# Nanobody variants against the response regulator SaeR

Target, the DNA-binding response regulator SaeR from Bacillota (possibly a single domain): MDKNKRETLVNGKRIDLTIKEFDLLWLLASENKRVFSKSELLERVWGYEYDGDANTINVHIFHLREKLQVSDDVPVFIKTVWGLGYKFEMEVTE

Starting nanobody: EVQLVESGGGLVQPGGSLRLSCTASGMILRRYNIGWYRQAPGNQRELAATILVGGILTYADSVKGRFTISRDKNTVYLQMNSLKPEDTAVYYCHLAQTLRSGITPDYWGQGTQVTVSS

In silico complex, binder last:
Amino acid sequence: MDKNKRETLVNGKRIDLTIKEFDLLWLLASENKRVFSKSELLERVWGYEYDGDANTINVHIFHLREKLQVSDDVPVFIKTVWGLGYKFEMEVTE
Amino acid sequence: EVQLVESGGGLVQPGGSLRLSCTASGMILRRYNIGWYRQAPGNQRELAATILVGGILTYADSVKGRFTISRDKNTVYLQMNSLKPEDTAVYYCHLAQTLRSGITPDYWGQGTQVTVSS
């Protein structure tokens, strides 16, 4: 049993997320449509003492997007806001 | 204020099943990340299952294939099959609500005990 993995279902199809990928997805989805800067995402997911490569967030977003696109009819959940950062975007109806 | 009311816990033999329910009065659950966390004695609270905005389901590896999370308008459910002694824990319903200021108020239920013992 690998406690460092999360099984995620998108449209009934299984993908495996690392803990960091899940935490990133969770944070973005928790504030639907809110633009997070890259520095804010690093601080909230890796912690304010993170001193690694600033490109870490771009790489995680790329992999997370690729994993979430399980078929052509799945919406693009995570969007780039050029010059600002990233957001989760879904229209939620009653 | 948000109130989360859990039910469905209890004592069950290994291999048995339970269905947990959590009702969030006055809330439209599709707008929030909502799910179940569990805490066994001496351990930290850990994710069991969650439904994210957009309908994305996530399960801890320890429960995959055995637990199924679902929801209707006001209630989230956890169907727990093939229960094992290591599933023994207090199960908490969790709802995350996020403000535009970046502060995320969390709501937790009081918890429901699940005990798996022969």

The site centred on the target's helical residues Phe22, Leu25, Trp26, Ala29 and Ser30. Around them lay a strand from Arg6 to Leu9, the aromatics Phe77 and Phe88, a loop carrying Asn32, and the tail from Met90 to Glu94.

All structures and outcomes here came from a prediction model, and none was tested experimentally. Numbering is sequential along each chain and follows no antibody scheme. Every mutation was in the binder, and each variant was compared with its parent sequence, the best design up to that point.

## 1. Positions 52 and 57

Versus the parent sequence, leucine 52 to glycine with leucine 57 to alanine was predicted to bind far worse. In CDR2, Leu52 had rested on target Leu25 and Trp26, while Leu57 lay against target Leu9 and hydrogen-bonded to it through the backbone. The variant had no reliable pose, plausibly because both mutations removed hydrophobic surface.

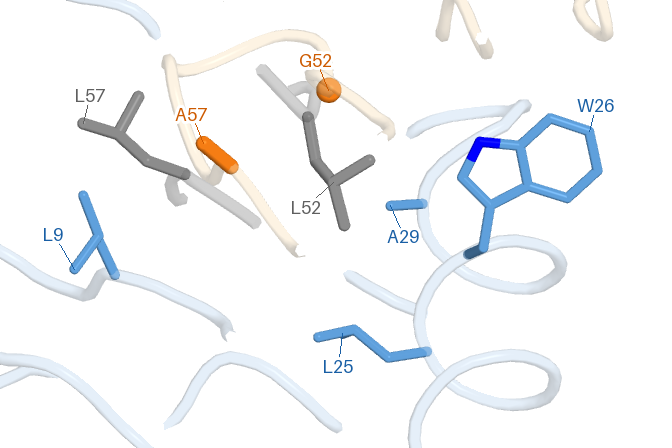
Leucine 52 to glycine and leucine 57 to alanine near target Leu9, Leu25 and Trp26, with old side chains gray, new ones orange and target residues blue. Dashes in these pictures mark polar contacts in a single prediction; the discussion ignores those that don't recur across predictions.

## 2. Positions 30 and 56

For arginine 30 to tyrosine with isoleucine 56 to leucine, predicted binding strength shrank sharply, and the binder could not be placed with confidence. Arg30 in CDR1 had hydrogen-bonded to the backbone of target Thr93 and Glu94. Ile56 in CDR2 had nestled among target Leu25, Phe77 and Phe88, where even a change in branching might spoil the fit.

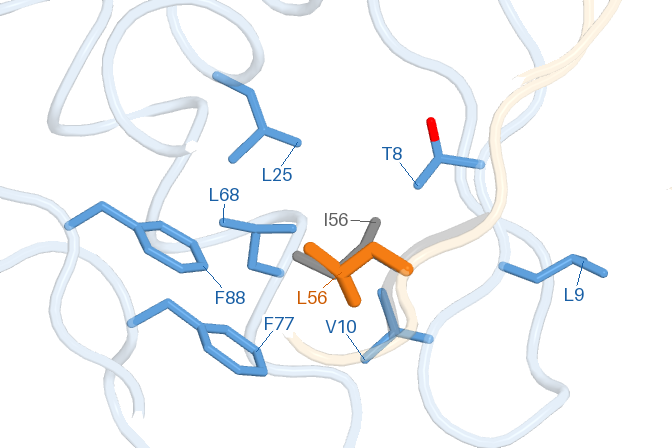
Isoleucine 56 to leucine among target Leu25, Phe77 and Phe88.

## 3. Positions 33 and 52

Carrying asparagine 33 to isoleucine and leucine 52 to isoleucine, the nanobody was predicted to be a much weaker binder. Asn33 in CDR1 had hydrogen-bonded to the backbone of target Trp26, which an isoleucine side chain cannot do, and Leu52 had touched the same helix. No dependable pose remained to separate the effects.

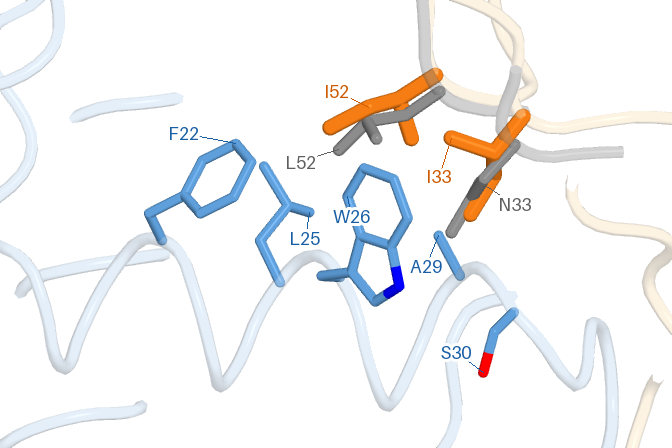
Asparagine 33 to isoleucine and leucine 52 to isoleucine beside target Leu25, Trp26 and Ser30.

## 4. Positions 52 and 100

Leucine 52 to isoleucine with arginine 100 to lysine weakened the modelled interaction. Ile52 kept target Leu25 and Trp26 and added Phe22, but binder residues 33, 53 and 56 lost target Ser30, Asn32 and Phe88 respectively, suggesting a shifted fit. Lys100 in CDR3 gave up arginine's faint contacts. Since a pose survived here, losing Asn33 had probably contributed to the collapse of variant 3.

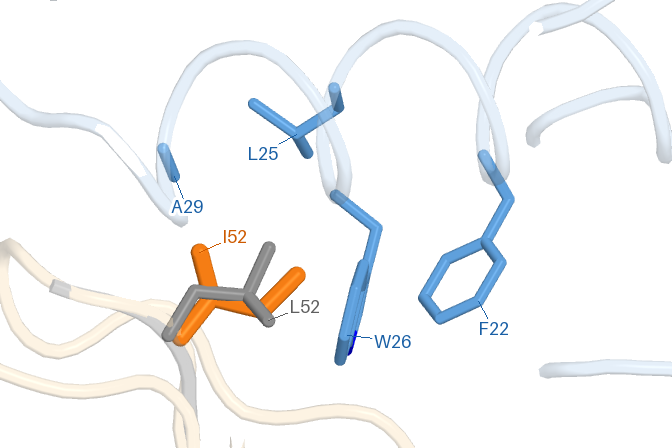
Leucine 52 to isoleucine against target Phe22, Leu25 and Trp26.

## 5. Positions 53 and 55

Once valine 53 to serine and glycine 55 to arginine were in the sequence, predicted affinity was far lower, with no credible pose. Val53 had touched target Asn32 and Phe88, and Gly55 had grazed target Leu9. Serine may have been too polar beside the aromatic ring, or arginine too bulky for the CDR2 turn.

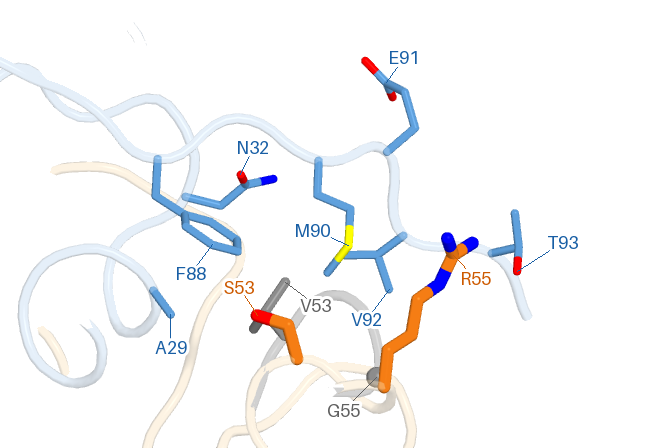
Valine 53 to serine and glycine 55 to arginine near target Asn32, Phe88 and Met90.

## 6. Positions 58 and 59

Versus the parent sequence, threonine 58 to isoleucine with tyrosine 59 to valine was predicted to bind better. Ile58 gave up threonine's hydrogen bond to target Thr8 but lay against Arg6, Thr8, Phe22 and, newly, Trp26. A nonpolar side chain plausibly suited these aromatic neighbours. Val59 kept the backbone hydrogen bond to target Glu7.

Elsewhere, binder Asp61 gained a backbone bond to target Lys5, binder Thr50 reached target Trp26, and binder Asn33 moved its hydrogen bond from target Trp26 to Ala29. This variant became the parent sequence.

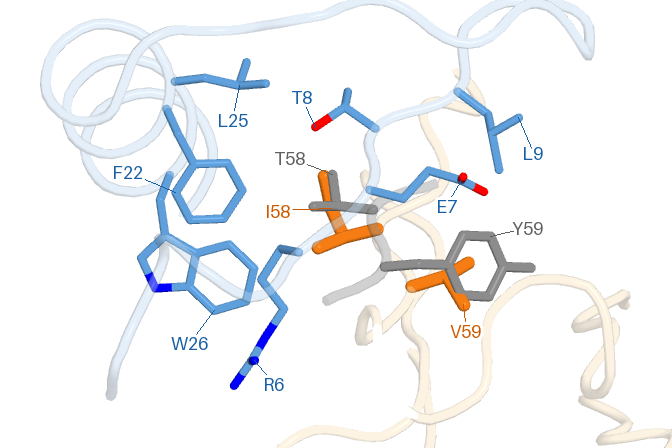
Threonine 58 to isoleucine and tyrosine 59 to valine by target Glu7, Thr8, Phe22 and Trp26.

## 7. Positions 96 and 99

For alanine 96 to lysine with leucine 99 to aspartate, predicted binding strength grew. Both sat in CDR3. Ala96 had no lasting contact in this parent and Lys96 only brushed target Ser30, while position 99 traded a faint touch on target Glu31 for one on Asn32. These contacts did not explain the gain. Both mutations were carried forward.

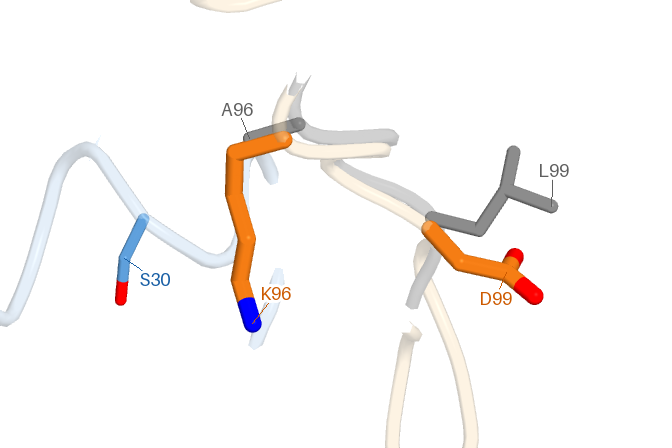
Alanine 96 to lysine and leucine 99 to aspartate near target Ser30.

## 8. Positions 52 and 100

Carrying leucine 52 to serine and arginine 100 to threonine, the nanobody was expected to be a far weaker binder, and its placement became uncertain. Leu52 had leaned on target Leu25, and Arg100 on target Lys33. As with glycine earlier, a small residue at 52 probably left the hydrophobic helix face poorly covered, though Thr100 may have contributed.

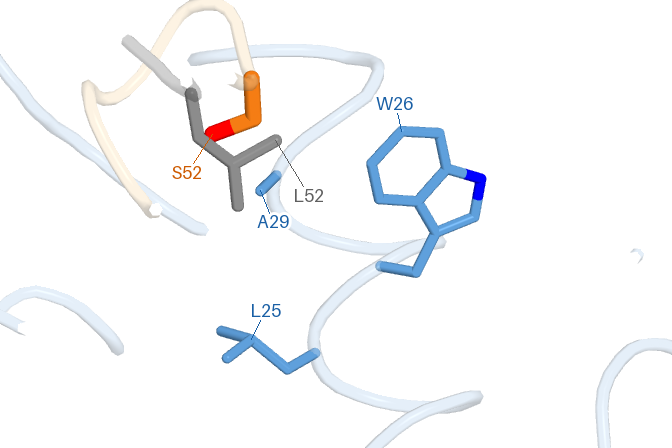
Leucine 52 to serine facing target Leu25, Trp26 and Ala29.

## 9. Positions 33 and 100

Asparagine 33 to phenylalanine with arginine 100 to histidine greatly weakened the predicted interaction, leaving no trustworthy pose. Phenylalanine could not reproduce the hydrogen bond from Asn33 to the backbone of target Ala29, and may have crowded the helix. The shorter His100 might also have missed target Lys33.

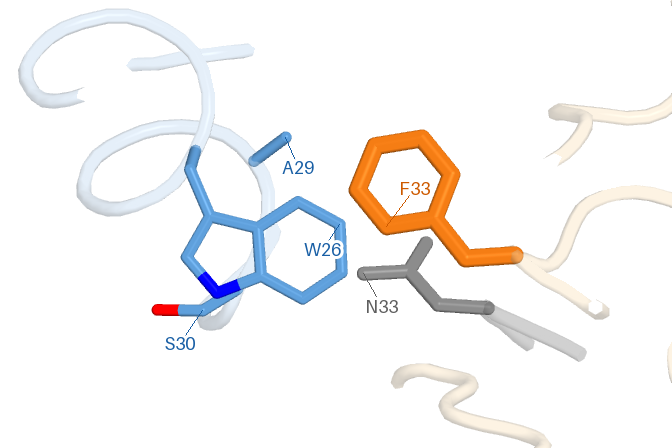
Asparagine 33 to phenylalanine beside target Trp26, Ala29 and Ser30.

## 10. Positions 56 and 57

With isoleucine 56 to serine and leucine 57 to threonine in place, computed affinity was much lower and no pose was convincing. Ile56 had occupied a pocket of target Val10, Leu25, Phe77 and Phe88, and Leu57 had covered target Leu9. Small hydroxyl-bearing side chains were probably poor partners for these nonpolar surfaces.

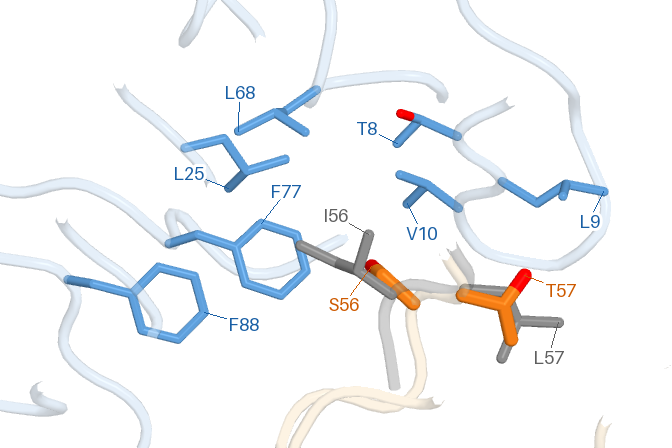
Isoleucine 56 to serine and leucine 57 to threonine, laid onto the parent's pose, near target Leu9, Val10, Leu25 and Phe88.

## 11. Positions 54 and 58

Against the parent sequence, glycine 54 to aspartate with isoleucine 58 to alanine was predicted to bind far worse, without a reliable pose. Alanine likely left a gap where Ile58 had met target Arg6, Thr8, Phe22 and Trp26. Aspartate also put a charge where Gly54 had skimmed the nonpolar target residues Phe77 and Met90.

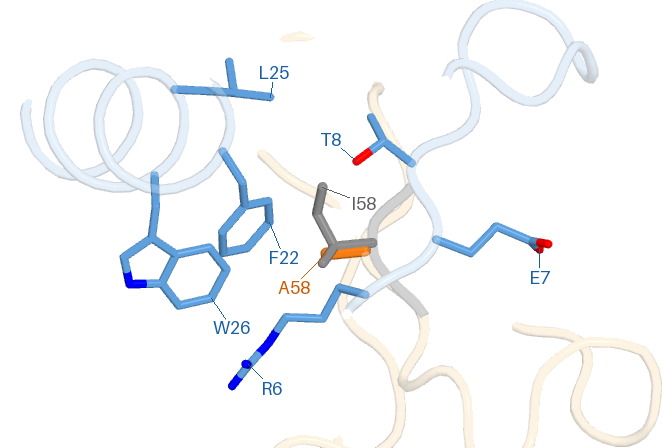
Isoleucine 58 to alanine, laid onto the parent's pose, by target Thr8, Phe22 and Trp26.

## 12. Positions 30 and 55

For arginine 30 to tyrosine with glycine 55 to glutamate, predicted binding strength stayed about the same, and the parent sequence was retained. Tyr30 exchanged a salt bridge with target Glu94 for a light touch on Val92, while Glu55 grazed target Leu9 as glycine had. The salt bridge thus seemed dispensable. Although the parent differed, this pointed to leucine at 56 as the likelier problem in variant 2.

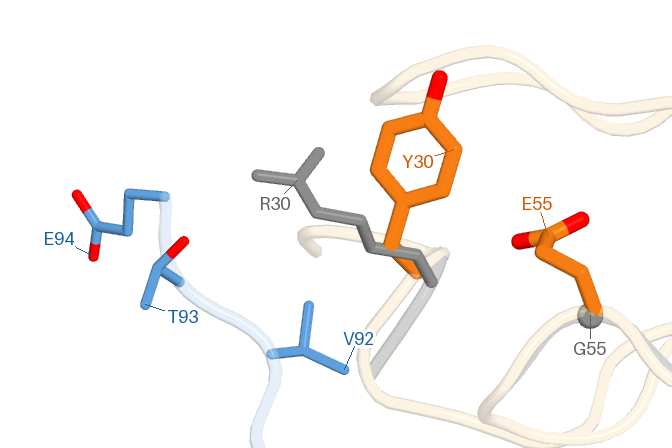
Arginine 30 to tyrosine and glycine 55 to glutamate, shown with target Val92, Thr93 and Glu94.

## 13. Positions 57 and 98

Carrying leucine 57 to tyrosine and threonine 98 to glutamine, the nanobody was predicted to be a weaker binder. Tyr57 preserved both the backbone bond and the packing with target Leu9. Gln98 in CDR3 added a hydrogen bond to the backbone of target Asn32 but lost threonine's contact with Ser30. That loss or the bulkier tyrosine may have outweighed the new bond.

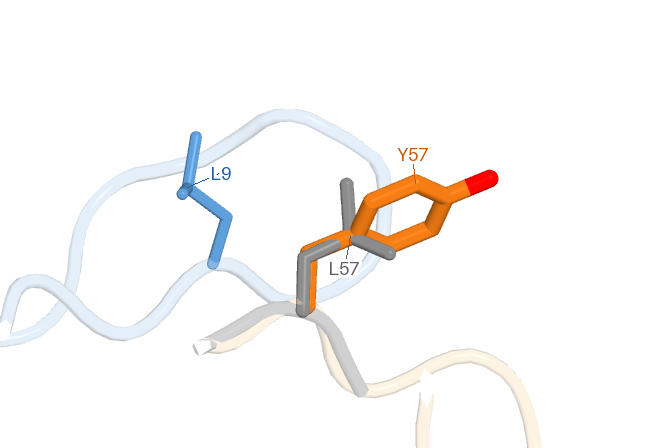
Leucine 57 to tyrosine against target Leu9.

## 14. Positions 50 and 58

Threonine 50 to tryptophan with isoleucine 58 to glutamine severely weakened the modelled interaction. Trp50 in CDR2 kept target Trp26 and reached Ser30, but Gln58 retained only Phe22 from isoleucine's contacts. Binder Leu47 also lost target Trp26, and binder Thr98 lost target Ser30. A polar amide probably suited the aromatic patch badly, and the large indole may have displaced its neighbours.

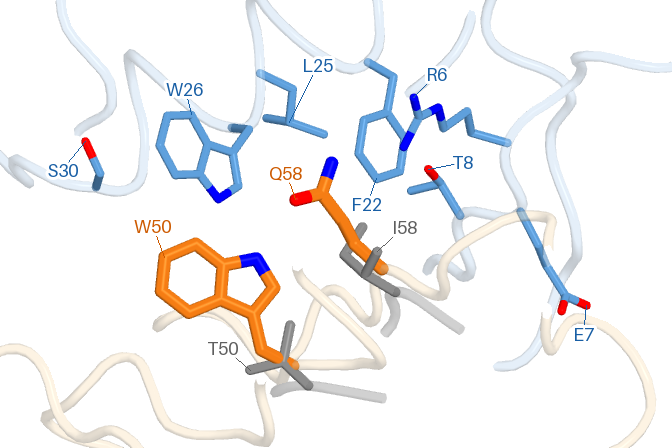
Threonine 50 to tryptophan and isoleucine 58 to glutamine around target Phe22, Trp26 and Ser30.

## 15. Positions 58 and 59

Once isoleucine 58 to threonine and valine 59 to tyrosine were in the sequence, predicted affinity was far lower. This reversed variant 6. Thr58 touched target Thr8 and Phe22 but not Arg6 or Trp26, whereas Tyr59 kept the backbone bond to target Glu7 and added contact with Leu9. The contacts therefore suggested position 58 as the main cause, although the pair was never separated.

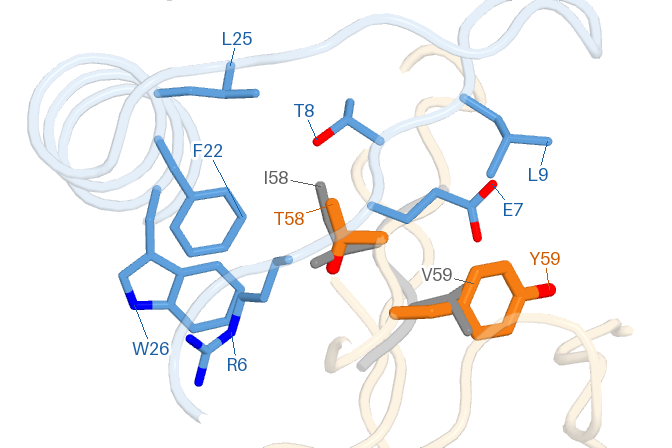
Isoleucine 58 to threonine and valine 59 to tyrosine by target Glu7, Leu9, Phe22 and Trp26.

## 16. Positions 56 and 99

Versus the parent sequence, isoleucine 56 to threonine with aspartate 99 to arginine was expected to bind much worse, and no firm pose emerged. Threonine kept isoleucine's branching but offered a hydroxyl to the target's pocket of Val10, Leu25, Phe77 and Phe88. That seemed the likelier cause, since Asp99 had only brushed target Asn32, but the charge reversal could also have mattered.

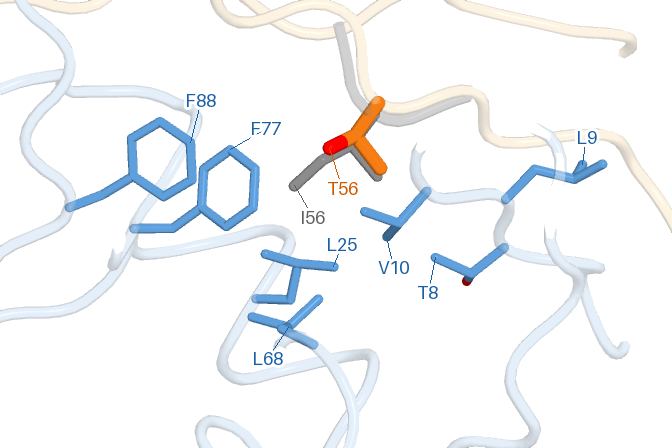
Isoleucine 56 to threonine, laid onto the parent's pose, among target Val10, Leu25, Phe77 and Phe88.

## 17. Positions 31 and 103

For arginine 31 to threonine with isoleucine 103 to glycine, predicted binding strength grew. Arg31 in CDR1 had lain against target Val92. Thr31 kept that contact, added Glu91 and hydrogen-bonded to target Asn32. Binder Tyr32 and Arg71 engaged target Thr93, and binder Val53 reached target Ala29, while binder Asn33 lost its bond to Ala29.

The shorter threonine may have let CDR1 settle against the tail. Position 103 in CDR3 made no stable contact before or after, though an indirect effect remained possible. This variant became the parent sequence.

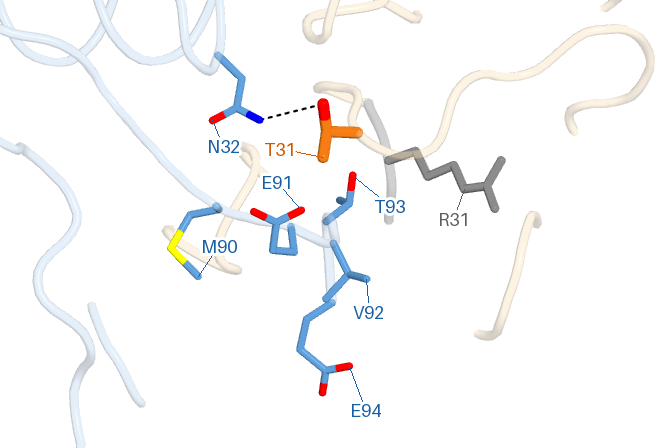
Arginine 31 to threonine beside target Asn32, Glu91 and Val92.

## 18. Positions 56 and 98

Carrying isoleucine 56 to phenylalanine and threonine 98 to leucine, the nanobody was predicted to be a far weaker binder, with no dependable placement. Phenylalanine may have overfilled the target pocket between Val10, Leu25, Phe77 and Phe88. Leucine might also have disturbed the spot where Thr98 touched target Ser30 and bonded to Asn32, backbone to backbone.

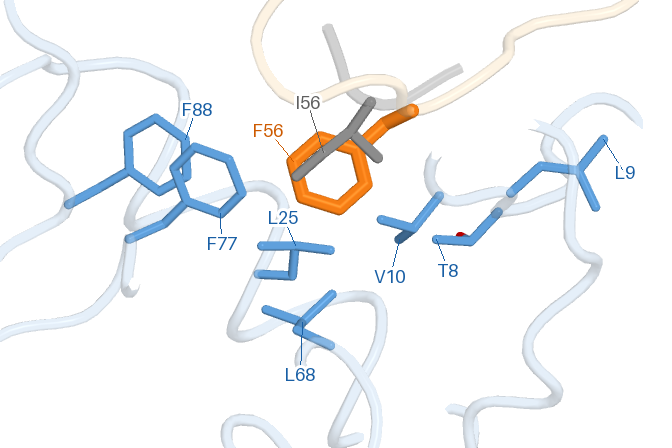
Isoleucine 56 to phenylalanine among target Val10, Leu25, Phe77 and Phe88.

## 19. Positions 57 and 98

Leucine 57 to tyrosine with threonine 98 to serine greatly weakened the computed interaction. Tyr57 again held target Leu9. Ser98 kept the backbone bond to target Asn32 but lost Ser30, and the contacts that binder Tyr32, Val53 and Arg71 had gained in variant 17 disappeared. Variant 13 shared both Tyr57 and the loss of Ser30, so either could have been responsible.

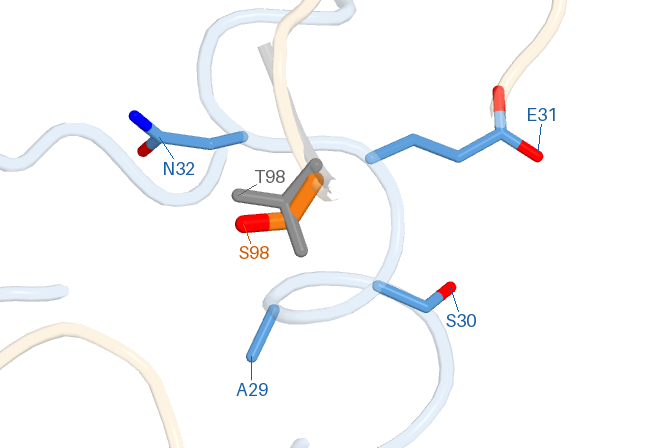
Threonine 98 to serine near target Ser30 and Asn32.

## The best design and what the target wants

Variant 17 was best overall, with a confidently modelled interface and far stronger predicted binding than the starting nanobody. It carried Thr31, Ile58, Val59, Lys96, Asp99 and Gly103.

Its sequence: EVQLVESGGGLVQPGGSLRLSCTASGMILRTYNIGWYRQAPGNQRELAATILVGGILIVADSVKGRFTISRDKNTVYLQMNSLKPEDTAVYYCHLKQTDRSGGTPDYWGQGTQVTVSS

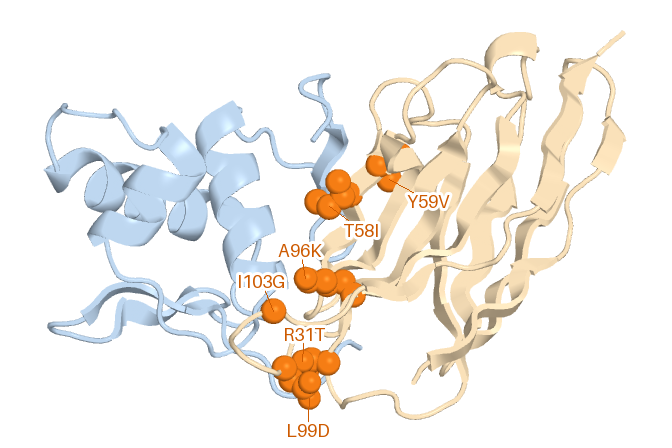
The whole final complex, with the target pale blue, the binder pale orange and side chains that differ from the start as orange spheres.

The predictions favored an interface built on medium-sized aliphatic side chains in CDR2. Binder Leu52 covered target Leu25, Trp26 and Ala29, Val53 met target Phe88 and Met90, Ile56 filled the pocket by target Val10, Leu25, Phe77 and Phe88, and Ile58 lay on target Phe22 and Trp26. Binder Leu57, Val59 and Asp61 added backbone hydrogen bonds to target Leu9, Glu7 and Lys5.

At the rim, the predictions favored compact polar residues, with binder Thr31 bonding to target Asn32 and binder Thr98 touching target Ser30. Positions 30 and 55 tolerated change, and the gain with Lys96 and Asp99 remained unexplained.

They disfavored smaller or polar residues at binder positions 52, 53, 56, 57 and 58, reshaped or larger ones at 52, 56 and 57, tryptophan at 50 and hydrophobic replacements for Asn33. Because mutations always came in pairs, each single-position preference remained an inference.